The target is bacterial uS10, a protein of the small ribosomal subunit. Its binding site spans a face of β-strands, where basic side chains border a nonpolar patch, and an adjoining loop.

Target sequence: MATQKIRIRLKAYDSKLLDQSAGEIVETAKRTGAKVAGPIPLPTRINKFTVLRSPHVDKKSREQFEIRTHKRLLDILEPTQQTLDALMKLDLSAGVDVEIKS

Starting minibinder, 93 residues: ESSEERAERLLAEFYALMRRIKEEDDPDEAIEEAYDVIMEAATTLEPEVAVEFLRKAGDLILEFGARMLAGLLVENLVELGGEEEAREFLRKY

Co-folded model of the target and the binder:
Amino acid sequence: MATQKIRIRLKAYDSKLLDQSAGEIVETAKRTGAKVAGPIPLPTRINKFTVLRSPHVDKKSREQFEIRTHKRLLDILEPTQQTLDALMKLDLSAGVDVEIKS
Amino acid sequence: ESSEERAERLLAEFYALMRRIKEEDDPDEAIEEAYDVIMEAATTLEPEVAVEFLRKAGDLILEFGARMLAGLLVENLVELGGEEEAREFLRKY
């Protein structure tokens, strides 16, 4: 059964890889006759961590780390069977987490 | 439901979502719902009605600072033949 829409959520720690992967998905969808909405940026998730490096509680030898999770949302509209086949074959970077909803 | 009635309902929903996006610490769900409202308007309203909806939605995007939706708004305006409305939005953006 053909669907009218495929929603794709992309997450990555590296925004450059994320944009590259989003671009590959968009290009693949357009090349196969589908239309694309987005990608739109969702707010970046920033997780901060403080790590104590000293065994002495009153001595500050601390590192603060940020992990930023970049997020994109896009829809593939009116996907054809060719679109579905091409997306299943698409090999995206290992650093990009892809969630597909239909 | 007429296109105009649907547009009014969707605009009210969009307004409520703009408030949620501004107020919530984690607005992802509200953003996705707002995205859905834009796409519903763009795909189900008659083109003239959709362009007017998107123009009004653009004003709300600017008012509430929901800049993540700007690209989607412009893309749909252009698709529907609202290039002038898209240019006006970008001028204010």

Every structure and effect reported here rests on a computed prediction of the interface, not on measurement.

The starting binder docks mainly through helix 2. Its D28, E32 and D36 pair with target lysines and arginines, while its I31, Y35 and M39 cover largely nonpolar surface. From helix 4, binder M68 rests on target P41. All mutations are in the binder, and each round starts from the best design so far.

Round 1 makes E48P/E75Q. E48, in helix 3, has no lasting target contact, and E75, in helix 4, grazes target A37 and G38. When the pair is modeled, the complex is stabilized, and both mutations are kept. Q75 hydrogen-bonds to the backbone of target V36 and G38, while P48 stays off the interface. An amide can donate hydrogen bonds where a carboxylate cannot, which may explain the gain, although the proline could also contribute.

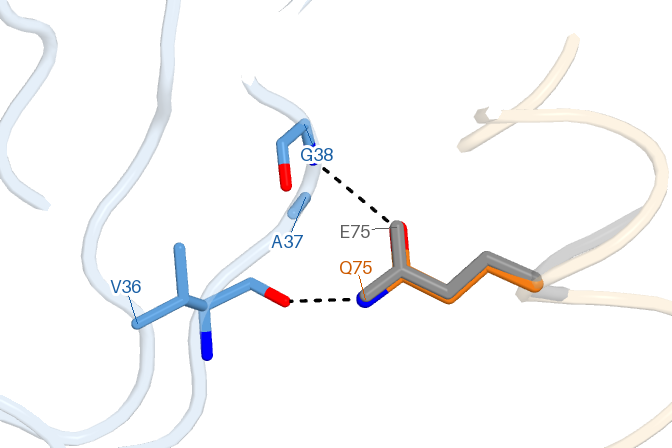
E75Q is shown with the old side chain gray, the new one orange, and target V36, A37 and G38 blue. Each close-up shows one of several predicted models, with close polar atoms joined by dashes; a bond that most other predictions lack is treated as absent in the text.

Round 2 tries E32Y/Y35R in helix 2. E32 forms salt bridges with target R7 and R9 and touches L73; Y35 lies against target R7, I40, L73 and D75, hydrogen-bonding to D75 and the A37 backbone. For this binder, the pair is predicted to hinder binding severely and is discarded. No reliable docking emerges, plausibly because an acid is lost and a positive charge added beside the target arginines.

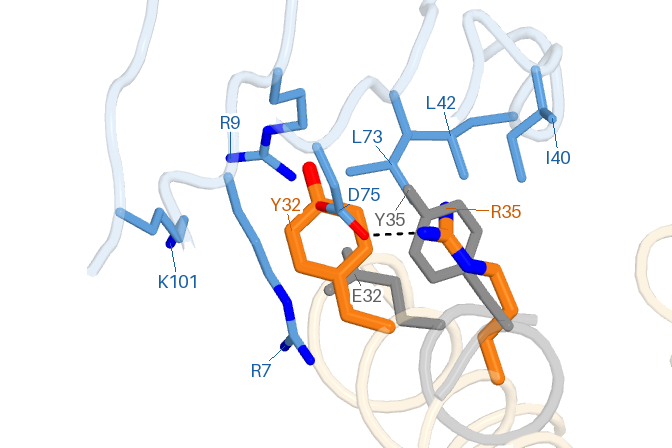
E32Y/Y35R is shown with target R7, R9, I40, L73 and D75.

Round 3 introduces Y35M/T43Q, replacing the same tyrosine and a helix 2 threonine with no stable target contact. Once these are made, the binder is expected to grip more tightly, and both carry forward. M35 nestles against target A37, I40, L73, L74 and D75, Q43 brushes target L77, and binder E32 gains a backbone hydrogen bond with target R7. This mostly nonpolar patch seems not to need the tyrosine's hydrogen bonds, though neither mutation is tested alone.

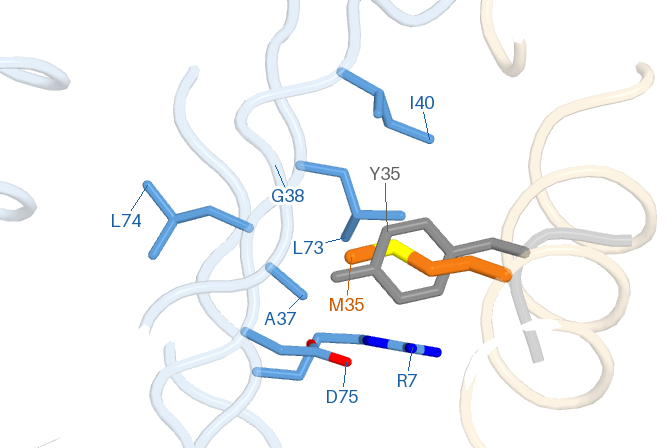
Y35M is shown among target A37, I40, L73, L74 and D75.

Round 4 combines E32K/L69E/L72F. E32 pairs with target R9; in helix 4, L69 skims target I40 and L72 rests on target A37. With these mutations, the binder is predicted to rank far below the best design so far, and they are dropped. Its placement becomes uncertain. Repulsion between the lysine and the target arginines is one likely cause, but charge or bulk on helix 4 may also matter.

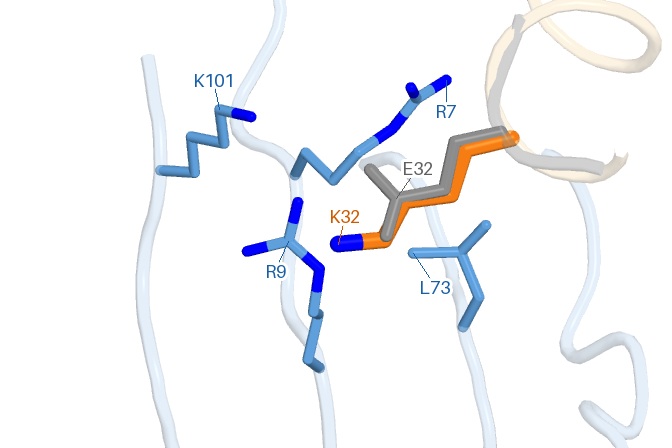
E32K is overlaid on the earlier design's pose, beside target R7, R9, L73 and K101.

Round 5 tests Y15F/M68E. Y15, in helix 1, makes no persistent target contact, and M68 lies on target P41. Against the best design so far, predicted binding is about unchanged, and the pair is not adopted. F15 remains off the interface, while E68 touches target P41 and P43, suggesting that this loop contact does not require methionine.

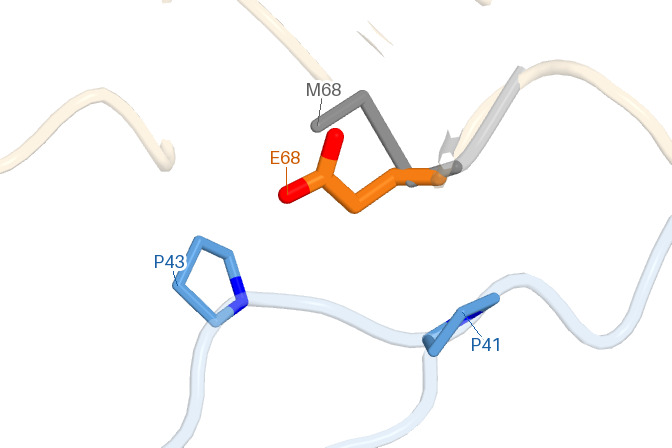
M68E is shown beside target P41 and P43.

Round 6 makes M35L/L72A. M35 covers the patch around target I40 and L73, and both residues touch target A37. The computed call is that binding is sharply down, so neither is kept. L35 only grazes target R7, L73 and D75, and A72 loses contact. Binder M39 also leaves target A37, and binder Q75 loses its bond to target V36. The shorter side chains probably leave the patch underfilled.

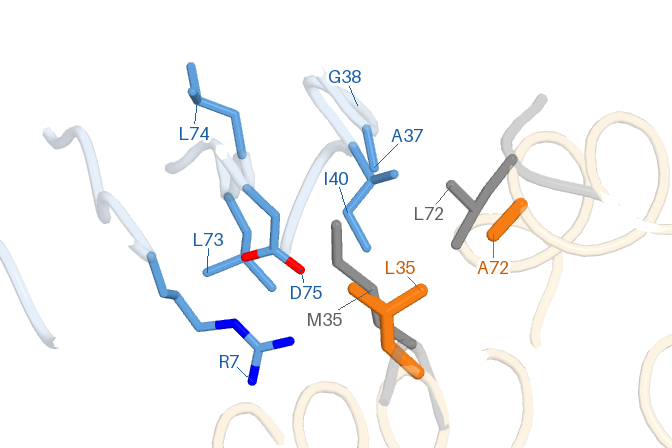
M35L/L72A is shown with target R7, A37, I40, L73 and D75.

Round 7 exchanges acids with D28E/E32D. D28 touches target L42 and pairs with K71, while E32 engages target R7, R9 and L73. In the model, the complex is strongly destabilized, and the exchange is rejected. Yet E28 keeps the same partners, and D32 forms salt bridges with target R7, R9 and K101, though it leaves L73. The contacts do not explain so large a loss.

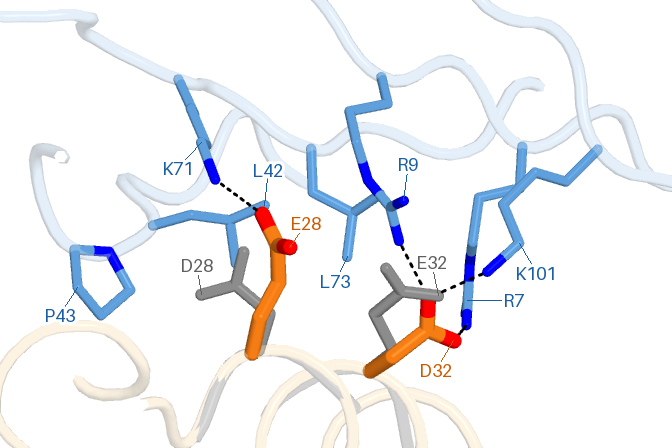
D28E/E32D is shown with target R7, R9, L42, K71 and K101.

Round 8 tries D28E/Q43M/L72K. D28 pairs with target K71, Q43 lightly touches target L77, and L72 covers target A37. The set is predicted to hinder binding greatly and is left behind. No dependable pose results. Placing lysine against nonpolar surface may be costly, but its share cannot be separated from the others.

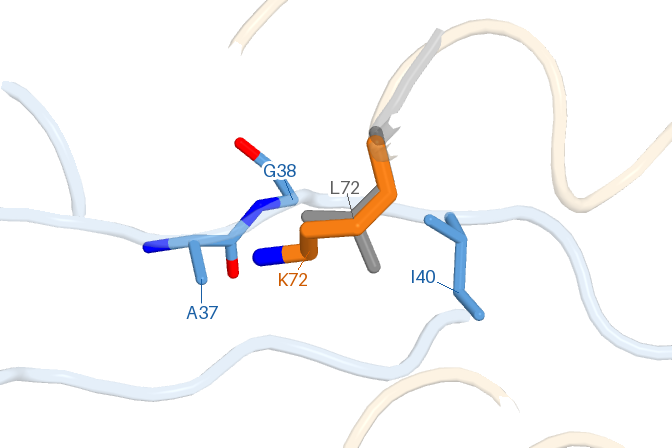
L72K is overlaid on the earlier design's pose, near target A37, G38 and I40.

Round 9 introduces D28S/L69V, altering the partner of target K71 and L42 and the leucine that skims target I40. Once these are made, the binder is expected to grip far more loosely, so they are dropped. S28 only brushes target L42, P43 and K71, V69 still skims I40, and binder E32 loses its backbone hydrogen bond with target R7. The missing salt bridge is a plausible cause.

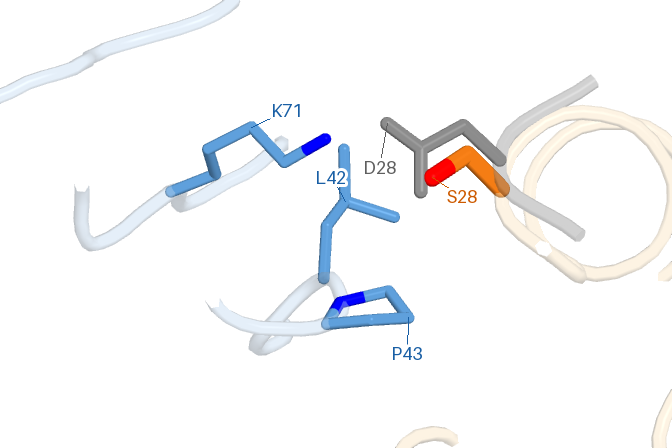
D28S is shown beside target L42, P43 and K71.

Round 10 combines E32Q/M35L/M39I along helix 2. E32 pairs with target R9, M35 fills the nonpolar patch, and M39 touches target A37. The predicted ranking is far below the best design so far, which stands. Q32 retains only target L73; L35 meets target R7, L73 and D75 but not A37 or I40; I39 reaches target A37, D75 and L77. Lost charge pairing and poorer coverage of the patch may both count.

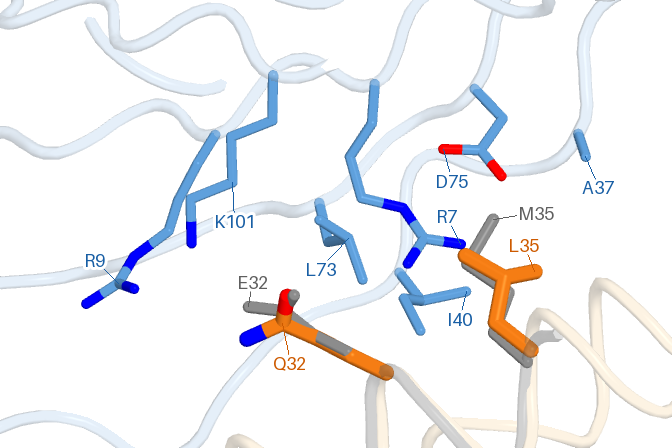
E32Q and M35L are shown with target R7, R9, A37, I40 and L73.

Round 11 tests E32S/L72M, changing the acid at target R9 and the leucine on target A37. The pair is predicted to leave a much poorer binder and is discarded. The binder cannot be placed with confidence. Serine is short and neutral, so it presumably cannot replace the salt bridge, while the methionine's effect is unresolved.

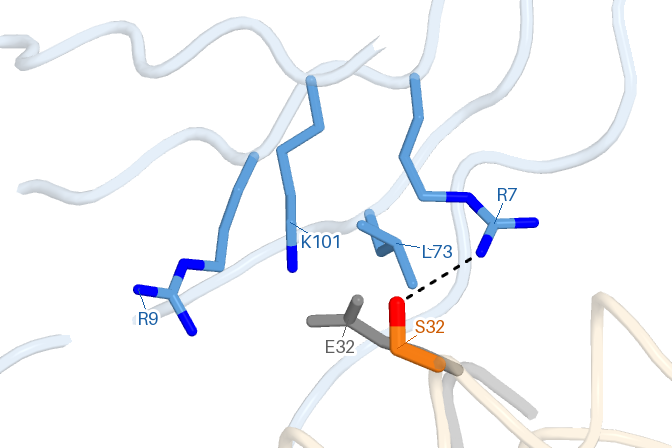
E32S is shown with target R7, R9, L73 and K101.

Round 12 makes A16E/M35F/V51I. A16 in helix 1 and V51 in helix 3 lack lasting target contacts, whereas M35 sits on the nonpolar patch. The computed call is that binding is up, and all three are kept. F35 lies against target A37, I40, L73 and D75, and binder E32 trades its backbone hydrogen bond with target R7 for a salt bridge. A broad nonpolar ring probably suits the patch, although E16 and I51, still off the interface, could act indirectly.

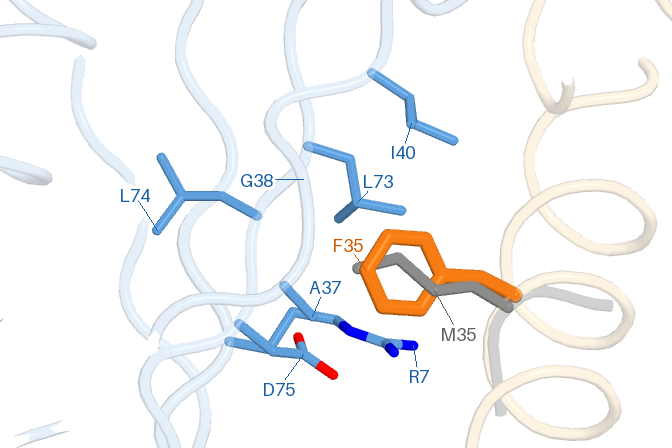
M35F is shown among target R7, A37, I40, L73 and D75.

Round 13 tries F35S/M39L, replacing that ring and the methionine on target A37. The modeled complex is greatly destabilized, and neither mutation is retained. S35 hydrogen-bonds to target R7, L39 touches target A37 and L77, and binder M68 reaches target I40. These contacts apparently cannot make up for the surface the ring buried.

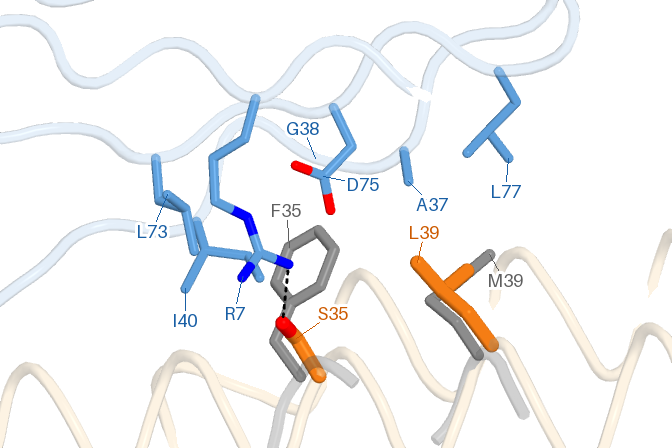
F35S/M39L is shown with target R7, A37, I40, L73 and L77.

Round 14 introduces I31V/E32D/Q75S. I31 rests on target L42 and P43, E32 pairs with target R7 and R9, and Q75 bonds to the target backbone at V36 and G38. Together the mutations are predicted to hinder binding severely and are rejected. V31 keeps only target L42, D32 pairs with target R9 and K101 but leaves L73, and S75 loses contact. Each side chain is shorter, so inadequate reach is a reasonable inference.

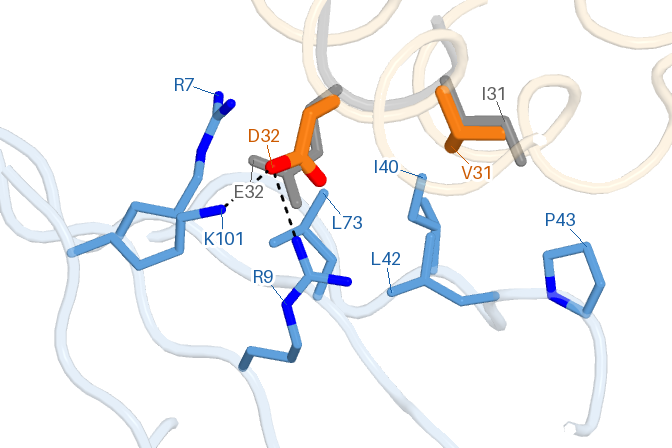
I31V and E32D are shown with target R7, R9, L42, P43 and K101.

Round 15 tests E32M/L72Q. E32 touches target L73 as well as the arginines, and L72 lies on target A37. The binder is expected to grip more loosely, so the pair is dropped. M32 keeps target L73 without the salt bridges. Q72 still touches target A37 and bonds to the G38 backbone, but binder Q75 loses its backbone bonds. The new hydrogen bond seems insufficient to offset these losses.

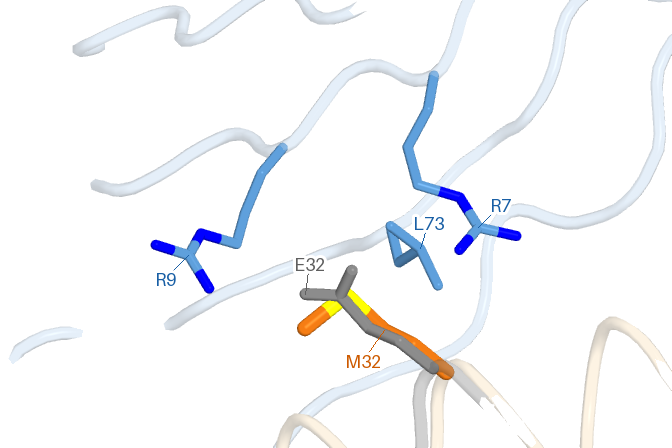
E32M is shown beside target R7, R9 and L73.

Round 16 makes I31D/F35N, at the residues covering target L42 and P43 and the patch around target I40 and L73. The binder is predicted to rank far below the best design so far, which again stands. No trustworthy docking is found, probably because small polar groups match these nonpolar surfaces poorly.

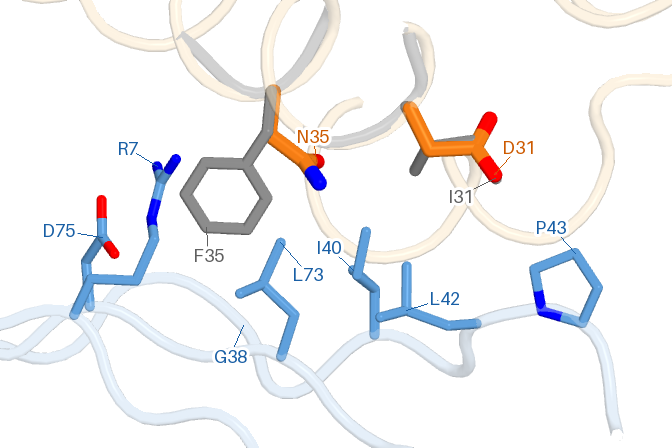
I31D/F35N is overlaid on the earlier design's pose, with target I40, L42, P43 and L73.

Round 17 tries E32Q/D36L. E32 pairs with target R7 and R9; D36 pairs with target K5 and R7 but lies near the like-charged target D75. The pair is predicted to leave a far poorer binder and is not kept. The pose is unresolved, suggesting that losing both acids outweighs any relief of repulsion.

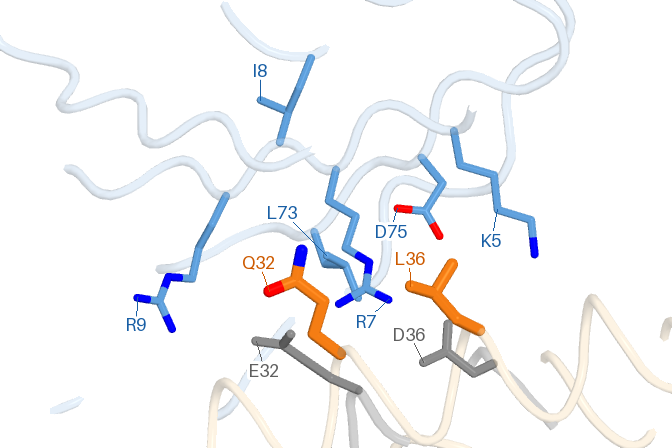
E32Q/D36L is shown with target K5, R7, R9, L73 and D75.

The best design overall comes from round 12 and carries A16E/Y35F/T43Q/E48P/V51I/E75Q. It is predicted to bind far better than the start, with a confidently modeled interface.

Final sequence: ESSEERAERLLAEFYELMRRIKEEDDPDEAIEEAFDVIMEAAQTLEPPVAIEFLRKAGDLILEFGARMLAGLLVQNLVELGGEEEAREFLRKY

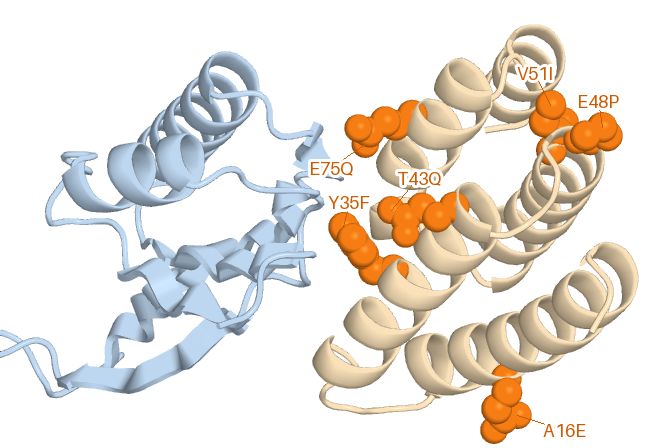
The final complex shows the target in pale blue and the binder in pale orange, with side chains that differ from the start as orange spheres.

The predictions favor a helix with a nonpolar center flanked by acids. Binder position 35 calls for a large hydrophobic side chain over target A37, I40 and L73, with phenylalanine in the best design and methionine also serving. Binder I31 covers target L42 and P43, while binder M39 and L72 cover target A37. Among the binder's acids, D28 meets target K71, E32 meets target R7 and R9, and D36 meets target K5 and R7. On helix 4, glutamine at 75 reaches the target backbone, and position 68 appears more tolerant.

Because mutations come in groups, these preferences remain inferences. Still, every variant replacing binder D28, I31, E32 or L72 fares worse, even with conservative substitutions. The predictions argue against neutralizing or reversing the acids, shortening side chains that reach the target, and placing leucine or a small polar or charged residue at position 35.